# Side-chain changes in a nanobody designed against a phage carbohydrate esterase

The target is putative carbohydrate esterase 4 from an unclassified Caudoviricetes phage, and the sequence used may represent just one domain. Every structure and binding outcome here comes from a model's predictions, with nothing measured at the bench.

Target sequence: MKDGAFNNSVQAEIEAAKLRELYDRLDDEVTPYEMEVKRVAKCIRLVTISCDESNKDYFSTLLYGYKS

The binder is a nanobody (VHH), with this starting sequence: DVQLVESGGGLVQPGGSLRLSCAASGRIGSSGIFGWFRQAPGKEREFVVAIIRRIRFRDAVSLEGRFTISRDNAKNTVYLQINSLRPEDTAVYYCASTSGLPVLDSVYLEGFDYWGQGTLVTVSS

This is the structural model for those sequences.
């Protein structure tokens, strides 16, 4: 797969305190993705995972488990 | 252990673009983080963006997505692409890194062990 551009994304707001767990969960993830963490408030991070359409439901379900 | 050398700063006009580079020498593990910070005269150092592997860290509002970090693993180099430059972006830009296990919550403040000397970006009107 060509680097840099995915055609879908999923987002969730996650408490800053849970970011480490999410990072550790994704550290050995073999499904291709890219991730952006935006600090939107002191304790809230907006997490965006970019991925192929076939993996959208997978990452959406994963992120839902960390939703604040 | 690690030395960071920034380059690419200079004088640019408003609305222009600039790409800063940060070459790392020494060993930075795959879990290491690179970050860009900036400090304008008379102001405190502020976070711009950071990256570890495929994870990019941004602040929400102040930068409006005009700042993009990227990493070339083969060259052990990170870049900061700055678009739509404004006079308010005038600052010394610092590259920072750590080779230890990062405390992800502190990446916005002081999670970095190594700092470059900085490169000056001046945006004239």
């Amino acid at each position: 797969m060509k680097d840099g551009a995915f055609n879908n994304s999923v987002q969730a707001e996650i408490e800053a305190a849970k970011l480490r767990e999410l990072y550790d969960r994704l550290d050995d993830e073999v499904t291709p993705y890219e991730m952006e963490v935006k600090r939107v408030a002191k304790c809230i991070r907006l997490v965006t995972i970019s991925c192929d359409e076939s993996n959208k439901d997978y990452f959406s379900t994963l992120l839902y488990g960390y939703k604040s | 252990d690690v030395q960071l050398v920034e380059s690419g700063g200079g004088l640019v006009q408003p609305g222009g673009s600039l790409r800063l580079s940060c070459a790392a020498s020494g060993r930075i593990g795959s879990s290491g983080i690179f970050g860009w910070f900036r400090q304008a005269p008379g102001k405190e150092r502020e976070f711009v963006v950071a990256i570890i592997r495929r994870i990019r860290f941004r602040d929400a509002v102040s930068l409006e997505g005009r700042f993009t970090i990227s990493r070339d693993n083969a060259k052990n180099t990170v870049y900061l692409q700055i678009n739509s430059l404004r006079p308010e972006d005038t600052a010394v830009y610092y590259c920072a890194s750590t080779s230890g296990l990062p405390v992800l919550d502190s990446v916005y403040l002081e999670g970095f062990d190594y700092w470059g000397q900085g490169t000056l970006v001046t945006v004239s009107s």

Residues are numbered sequentially along each chain, without an antibody numbering scheme. In the starting model, the binder's CDR2 lies along a target strand. Binder residues Arg54, Arg56, Arg58 and framework Ala60 form backbone hydrogen bonds with the target's Met35, Val37 and Arg39, much as neighbouring strands pair in a sheet. Salt bridges run from binder to target: Arg53 to Asp27, Arg56 to Glu34, Arg58 to Glu36 and Asp59 to Arg39.

The binder's Ile52, Ile55 and Leu104 gather around Tyr23 on a target helix, while Phe57 rests on the target's Val37. In CDR3, Tyr108 lies against the target's Arg39 and Arg45. Each candidate carries substitutions in the binder and is compared with the incumbent, the best design up to that point.

Candidate 1. S31N+R53K is predicted to improve binding. In CDR1, Ser31 only grazes the target's Tyr23, and Asn31 has no lasting contact. In CDR2, Lys53 preserves the positive charge and the salt bridge to the target's Asp27. Next door, the binder's Arg54 moves its hydrogen bond from the backbone of target Tyr33 to that of Glu29. This adjustment may help, but neither substitution can be credited separately. Both are carried forward in the new incumbent.

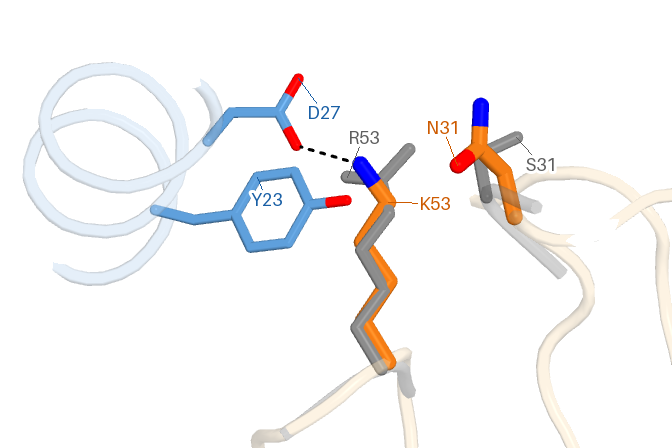
S31N+R53K near target Tyr23 and Asp27, with old side chains in gray, new ones in orange and target residues in blue. Here and below, any dashes link polar atoms that lie close in one sampled model; some don't hold up in repeat predictions, and the text doesn't count them.

Candidate 2. D105E+Y108N is predicted to be damaging. In the incumbent's CDR3, Asp105 forms a salt bridge with the target's Arg45, and Tyr108 leans on its Arg39. Glutamate keeps the charge but holds it farther out, while asparagine gives up the broad ring. Either could disturb the fit. The model cannot place this candidate reliably, so its new contacts are unknown, and the incumbent stays.

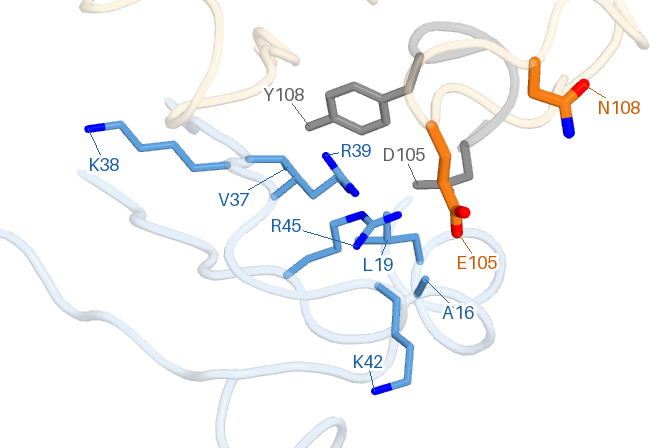
D105E+Y108N with target residues including Arg39 and Arg45.

Candidate 3. D59P+Y108A is predicted to impair binding severely. Both original residues touch the target's Arg39, Asp59 from CDR2 with a salt bridge and Tyr108 from CDR3 with its bulk. Proline removes the charge and constrains the backbone, and alanine removes the ring. No dependable pose emerges, perhaps because that arginine loses two partners at once.

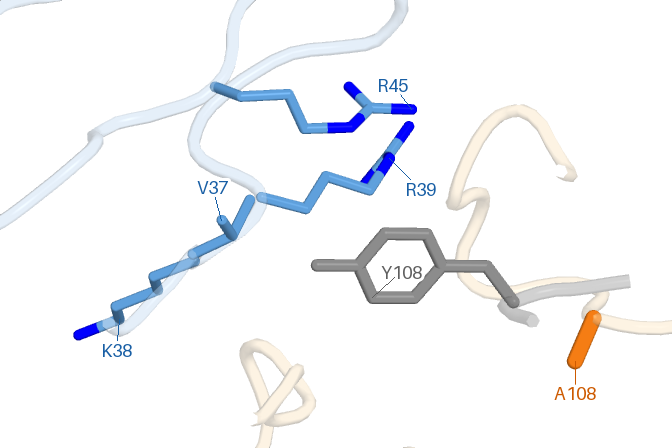
Y108A with target Val37, Lys38, Arg39 and Arg45.

Candidate 4. The pair R54M+D105W is predicted to be damaging. The binder's Arg54 lies against target Tyr33 and hydrogen-bonds to the backbone of Glu29, a bond that methionine's side chain cannot supply. Tryptophan replaces the small acid facing target Arg45 with a large neutral ring. The pose becomes uncertain, and the blame cannot be divided between the two.

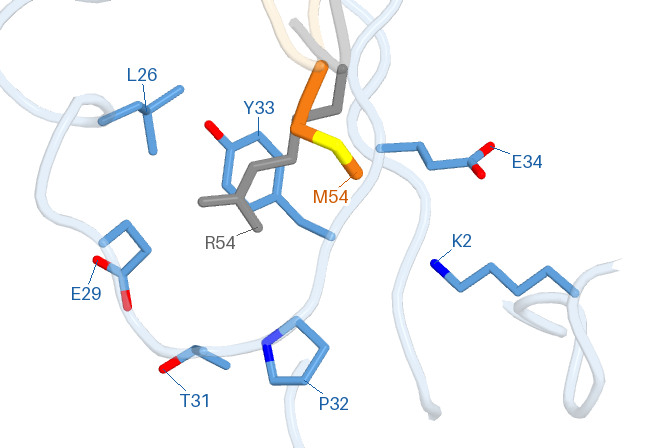
R54M with target residues including Glu29 and Tyr33.

Candidate 5. D59N alone is predicted to be highly damaging. Asparagine is almost the same size and shape as aspartate, but it lacks the charge for a salt bridge with the target's Arg39. With no trustworthy pose to inspect, the reason is an inference, but so close a replacement points to the negative charge as what matters at this CDR2 position.

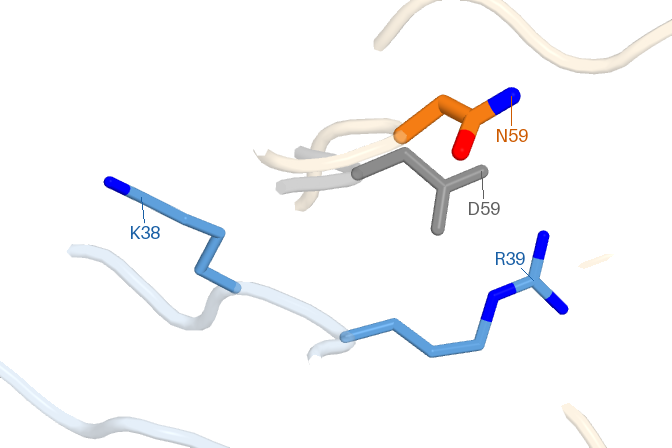
D59N laid onto the incumbent's pose, with target Lys38 and Arg39.

Candidate 6. With R54L+L104A, binding is predicted to be greatly impaired. Leucine at binder position 54 cannot repeat arginine's hydrogen bond to the backbone of target Glu29. In CDR3, Leu104 fits against Arg20 and Tyr23 on the target helix, and alanine is probably too short to fill that space. The model finds no convincing placement, and either loss could be responsible.

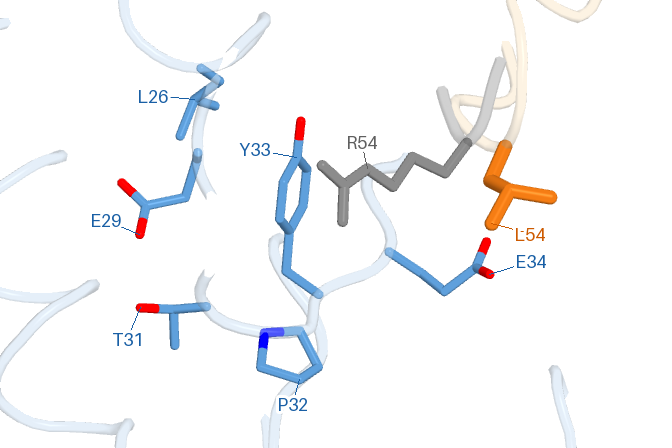
R54L laid onto the incumbent's pose, with target residues including Glu29 and Tyr33.

Candidate 7. R56N+Y108L is predicted to impair binding sharply. The binder's Arg56 pairs through its backbone with target Met35 and Val37 and forms a salt bridge with Glu34. Asparagine could in principle keep the backbone bonds, but not the charge pairing. Leucine at binder position 108 is hydrophobic but offers target Arg39 no flat face. The pose is unresolved, so both explanations are tentative.

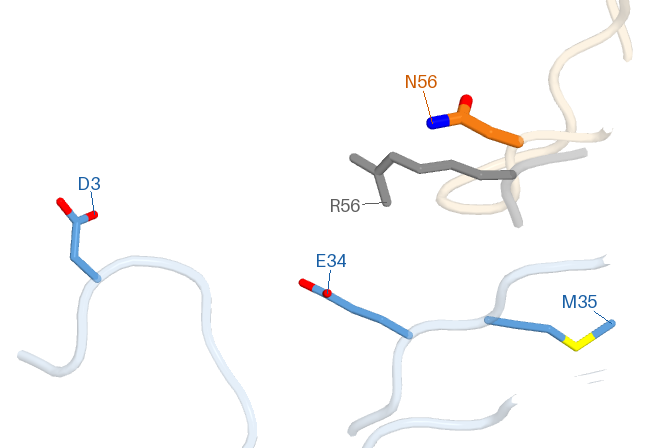
R56N with target Asp3, Glu34 and Met35.

Candidate 8. The single substitution F57Y is predicted to be very damaging. Phe57 sits in the paired stretch of CDR2, with its ring on the target's Val37. Tyrosine adds just a hydroxyl, yet the model no longer settles on a pose. A likely reading is that this nonpolar site has no room, or no suitable hydrogen-bond partner, for the extra group.

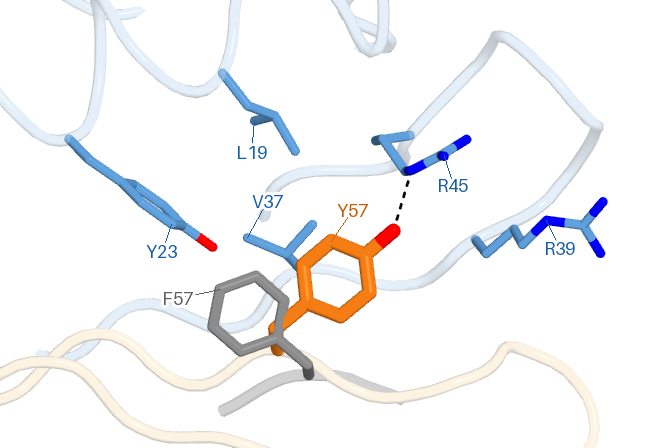
F57Y with target residues including Leu19, Tyr23 and Val37.

Candidate 9. D105G is predicted to impair binding substantially. Glycine removes the side chain that pairs with the target's Arg45 and gives the CDR3 backbone more freedom. No reliable pose remains. The result suggests that binder position 105 helps anchor the loop, though it does not distinguish among the roles of charge, hydrogen bonding and backbone shape.

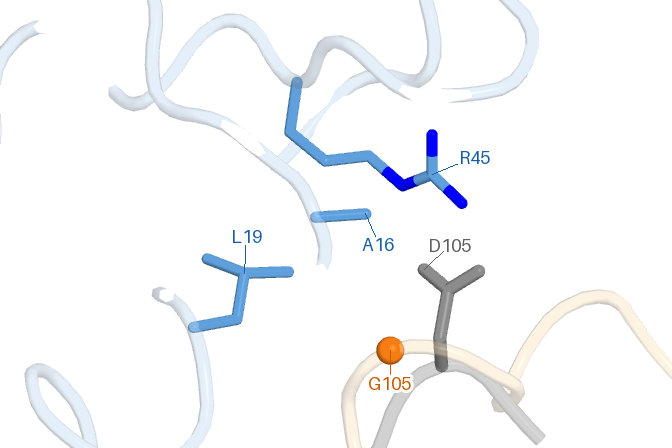
D105G with target Ala16, Leu19 and Arg45.

Candidate 10. Together, I55L+R56H+Y108F are predicted to be strongly damaging. The binder's Ile55 touches target Tyr23 and Met35, and leucine branches differently within the same volume. Histidine is shorter than Arg56 and mostly neutral, making it a poor salt-bridge partner for target Glu34. Phe108 retains the ring that faces target Arg39 but drops the hydroxyl. With three changes and an uncertain pose, none can be singled out.

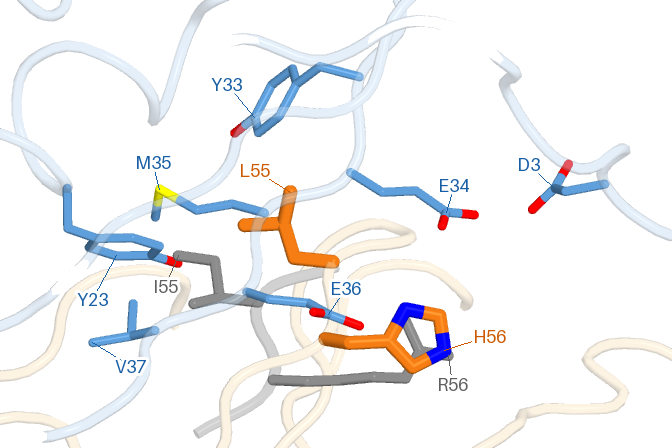
I55L+R56H with target residues including Tyr23, Glu34 and Met35.

Candidate 11. K53Q+R56K+Y108N is predicted to impair binding heavily. Glutamine removes the charge that binder Lys53 presents to target Asp27. Lysine at 56 keeps a positive charge for target Glu34, though with different geometry, and asparagine at 108 takes the ring away from target Arg39. The model gives no credible pose, possibly because three separate contacts are altered together.

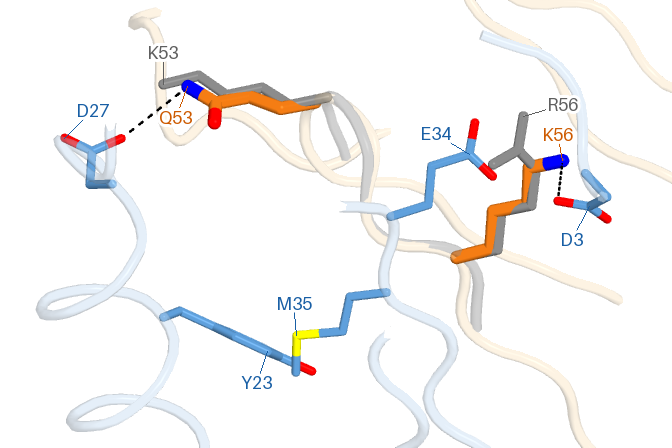
K53Q+R56K with target residues including Asp27 and Glu34.

Candidate 12. For L101W+D105M, the predicted effect is severely damaging. Leu101 in CDR3 hydrogen-bonds to the target's Arg20 through its backbone, so a much bulkier tryptophan might break the bond indirectly by shifting the loop. Methionine at binder position 105 offers target Arg45 neither a charge nor a good hydrogen-bond acceptor. No firm placement is available to test either idea.

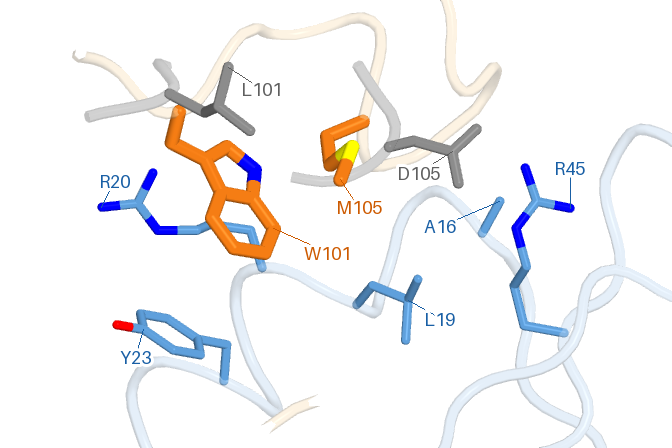
L101W+D105M with target residues including Arg20 and Arg45.

Candidate 13. R54I by itself is predicted to impair binding greatly, and its pose is uncertain. Like methionine and leucine before it, isoleucine is nonpolar, but here the position is tested in isolation. Arginine probably suits this site because its long stem can lie against the target's Tyr33 while its tip reaches the backbone of Glu29. None of the three replacements can do both.

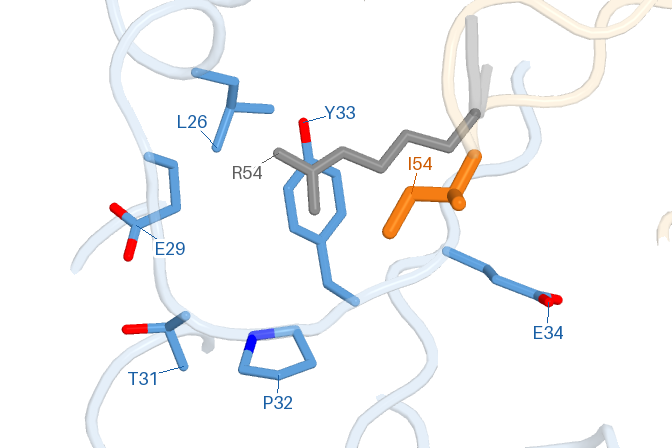
R54I with target residues including Glu29, Pro32 and Tyr33.

Candidate 14. F57M+D59Q+D105E is predicted to be highly damaging. Methionine replaces the rigid ring on target Val37 with a flexible chain, glutamine neutralizes the partner of target Arg39, and glutamate lengthens the partner of target Arg45. The model cannot dock the result with confidence. Given candidate 5, losing the charge at binder position 59 might be enough, but the other changes may contribute.

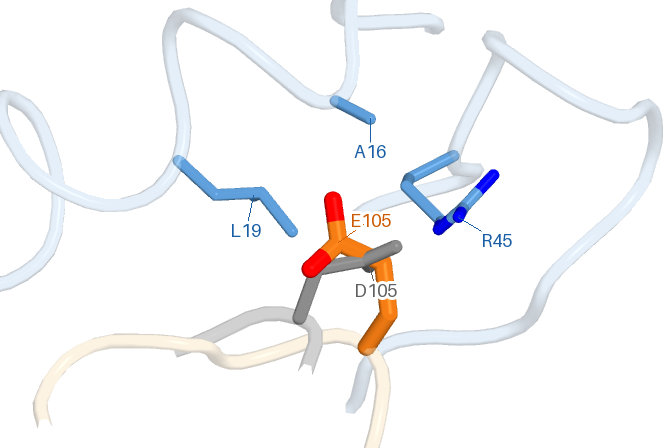
D105E with target Ala16, Leu19 and Arg45.

Candidate 15. K53Y is predicted to impair binding markedly. The incumbent's Lys53 reaches Asp27 on the target helix, whereas tyrosine is bulky and uncharged, and no dependable pose is found. Arginine and lysine both form this salt bridge, so a long, positively charged side chain appears to be what the site favors.

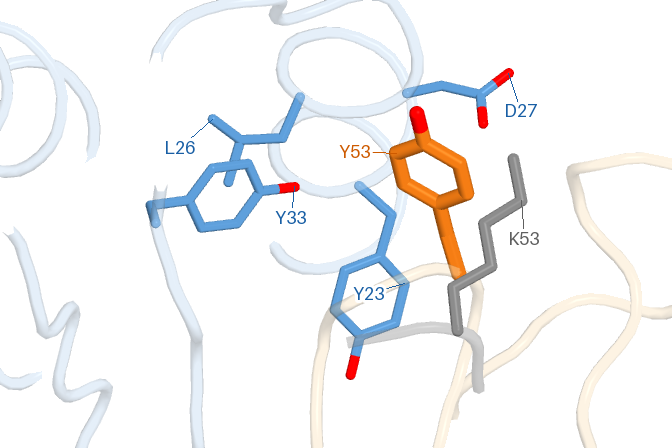
K53Y with target Tyr23, Leu26, Asp27 and Tyr33.

Candidate 16. R58T is predicted to be highly advantageous. The binder's Arg58 forms a salt bridge with target Glu36. Threonine trades that for a hydrogen bond, still rests against Glu36, and keeps the backbone pairing with target Val37 and Arg39. The binder's Tyr108 also gains contact with target Arg45. Threonine's branched side chain favors an extended backbone, which may steady the strand pairing, and removing a positive charge near the target's Lys38 may help as well. A salt bridge, then, is not automatically the best contact. This candidate becomes the incumbent.

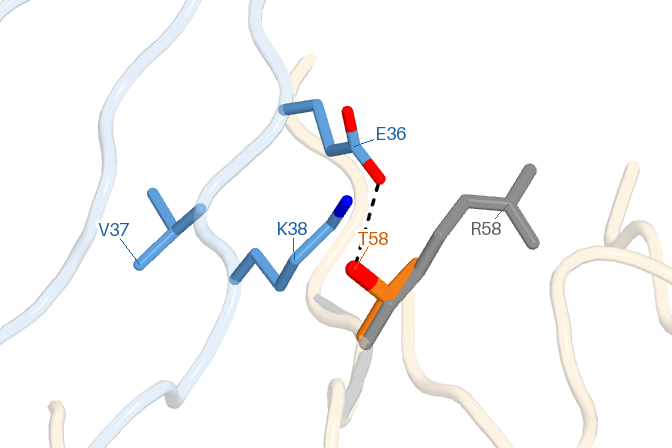
R58T with target Glu36, Val37 and Lys38.

Candidate 17. D105N+Y108F+F112Y, all in CDR3, is predicted to improve binding. Asn105 exchanges the salt bridge with target Arg45 for a hydrogen bond, and it also nestles against target Ala16 and bonds to its backbone. An amide can both donate and accept hydrogen bonds, which may let it serve both partners. Phe108 gives up the bonds that tyrosine makes in the incumbent to the backbone of target Val37 and Arg39, but still lies against Arg39 and Arg45. Binder position 112 has no persistent target contact before or after, and Asp59 loses its packing on target Arg39 while keeping the salt bridge. The gain cannot be assigned to one substitution, and all three enter the incumbent.

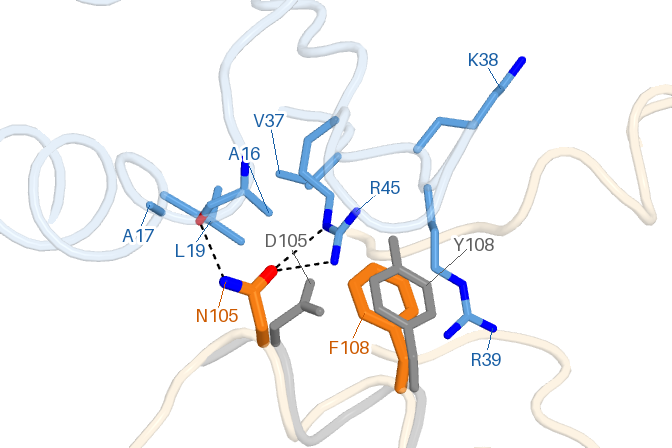
D105N+Y108F with target residues including Ala16, Arg39 and Arg45.

Candidate 18. K53P+P102S+F108D is predicted to be severely damaging. Proline removes the binder's charge pairing with target Asp27. Pro102 only brushes target Arg20, but serine could loosen CDR3. Aspartate at 108 might seem a natural match for the target's Arg39 and Arg45, yet it sacrifices the ring that lies against them. The pose is unreliable, and the three effects cannot be separated.

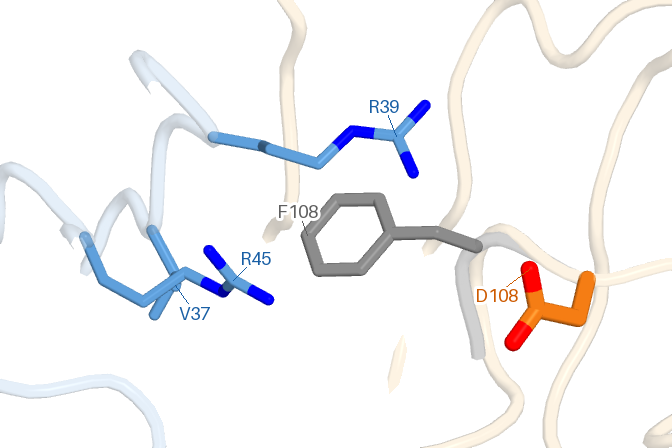
F108D laid onto the incumbent's pose, with target Val37, Arg39 and Arg45.

Candidate 19. I52W+K53P+E110D is predicted to impair binding strongly. In CDR2, Trp52 still lies against the target's Tyr23, as isoleucine does, but Pro53 loses the salt bridge to Asp27 and makes no stable contact in its place. Position 110 in CDR3 has no steady target contact with either acid. The binder's Asn105 also loses its bond to the backbone of target Ala16. The missing salt bridge is a plausible cause, in line with candidate 15, although the larger tryptophan could contribute.

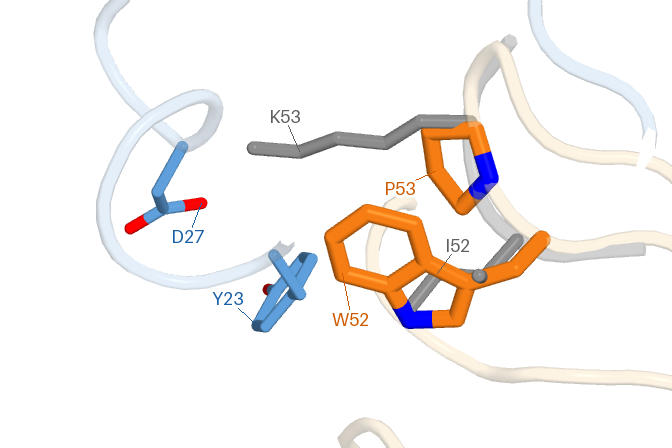
I52W+K53P with target Tyr23 and Asp27.

The best design overall is candidate 17, which carries S31N+R53K+R58T+D105N+Y108F+F112Y. It has a confidently modelled interface and is predicted to bind far better than the starting design.

Final sequence: DVQLVESGGGLVQPGGSLRLSCAASGRIGSNGIFGWFRQAPGKEREFVVAIIKRIRFTDAVSLEGRFTISRDNAKNTVYLQINSLRPEDTAVYYCASTSGLPVLNSVFLEGYDYWGQGTLVTVSS

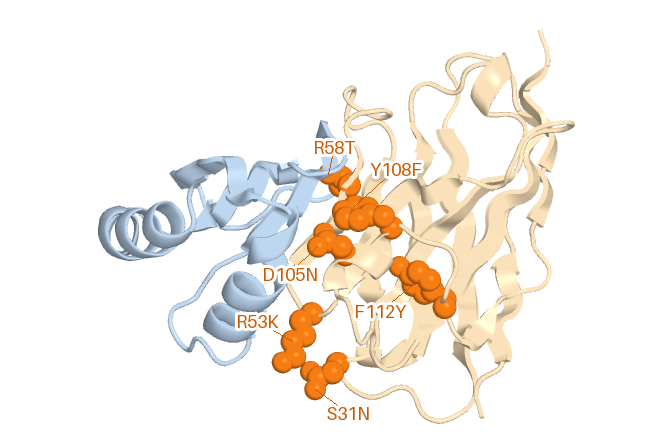
The final complex, with the target in pale blue, the binder in pale orange and side chains that differ from the start as orange spheres.

For this target, the predictions favor a binder that pairs its backbone with target Met35, Val37 and Arg39, using binder positions 54, 56, 58 and 60. Along that stretch they favor threonine at 58 beside target Glu36, phenylalanine at 57 on Val37, and a negative charge at 59 facing Arg39. Just before it, they favor a positive charge at 53 for target Asp27 and arginine at 54 for Tyr33 and the Glu29 backbone. Arg56 is retained, but it is only ever changed alongside other residues, and its salt bridge is absent from the final model.

Against the target helix, the best design keeps the hydrophobic Ile52, Ile55 and Leu104 around Tyr23, with the backbone of Leu101 bonded to Arg20. In CDR3, the predictions favor a short polar side chain at 105, aspartate or asparagine, to meet target Arg45, and an aromatic ring at 108 against Arg39 and Arg45, although the evidence for the ring comes from combined substitutions.

The clearest things to avoid, each predicted to be very damaging on its own, are tyrosine at binder positions 53 or 57, isoleucine at 54, asparagine at 59 and glycine at 105. Even a change as small as an added hydroxyl or a lost charge needs checking against the target residue it faces.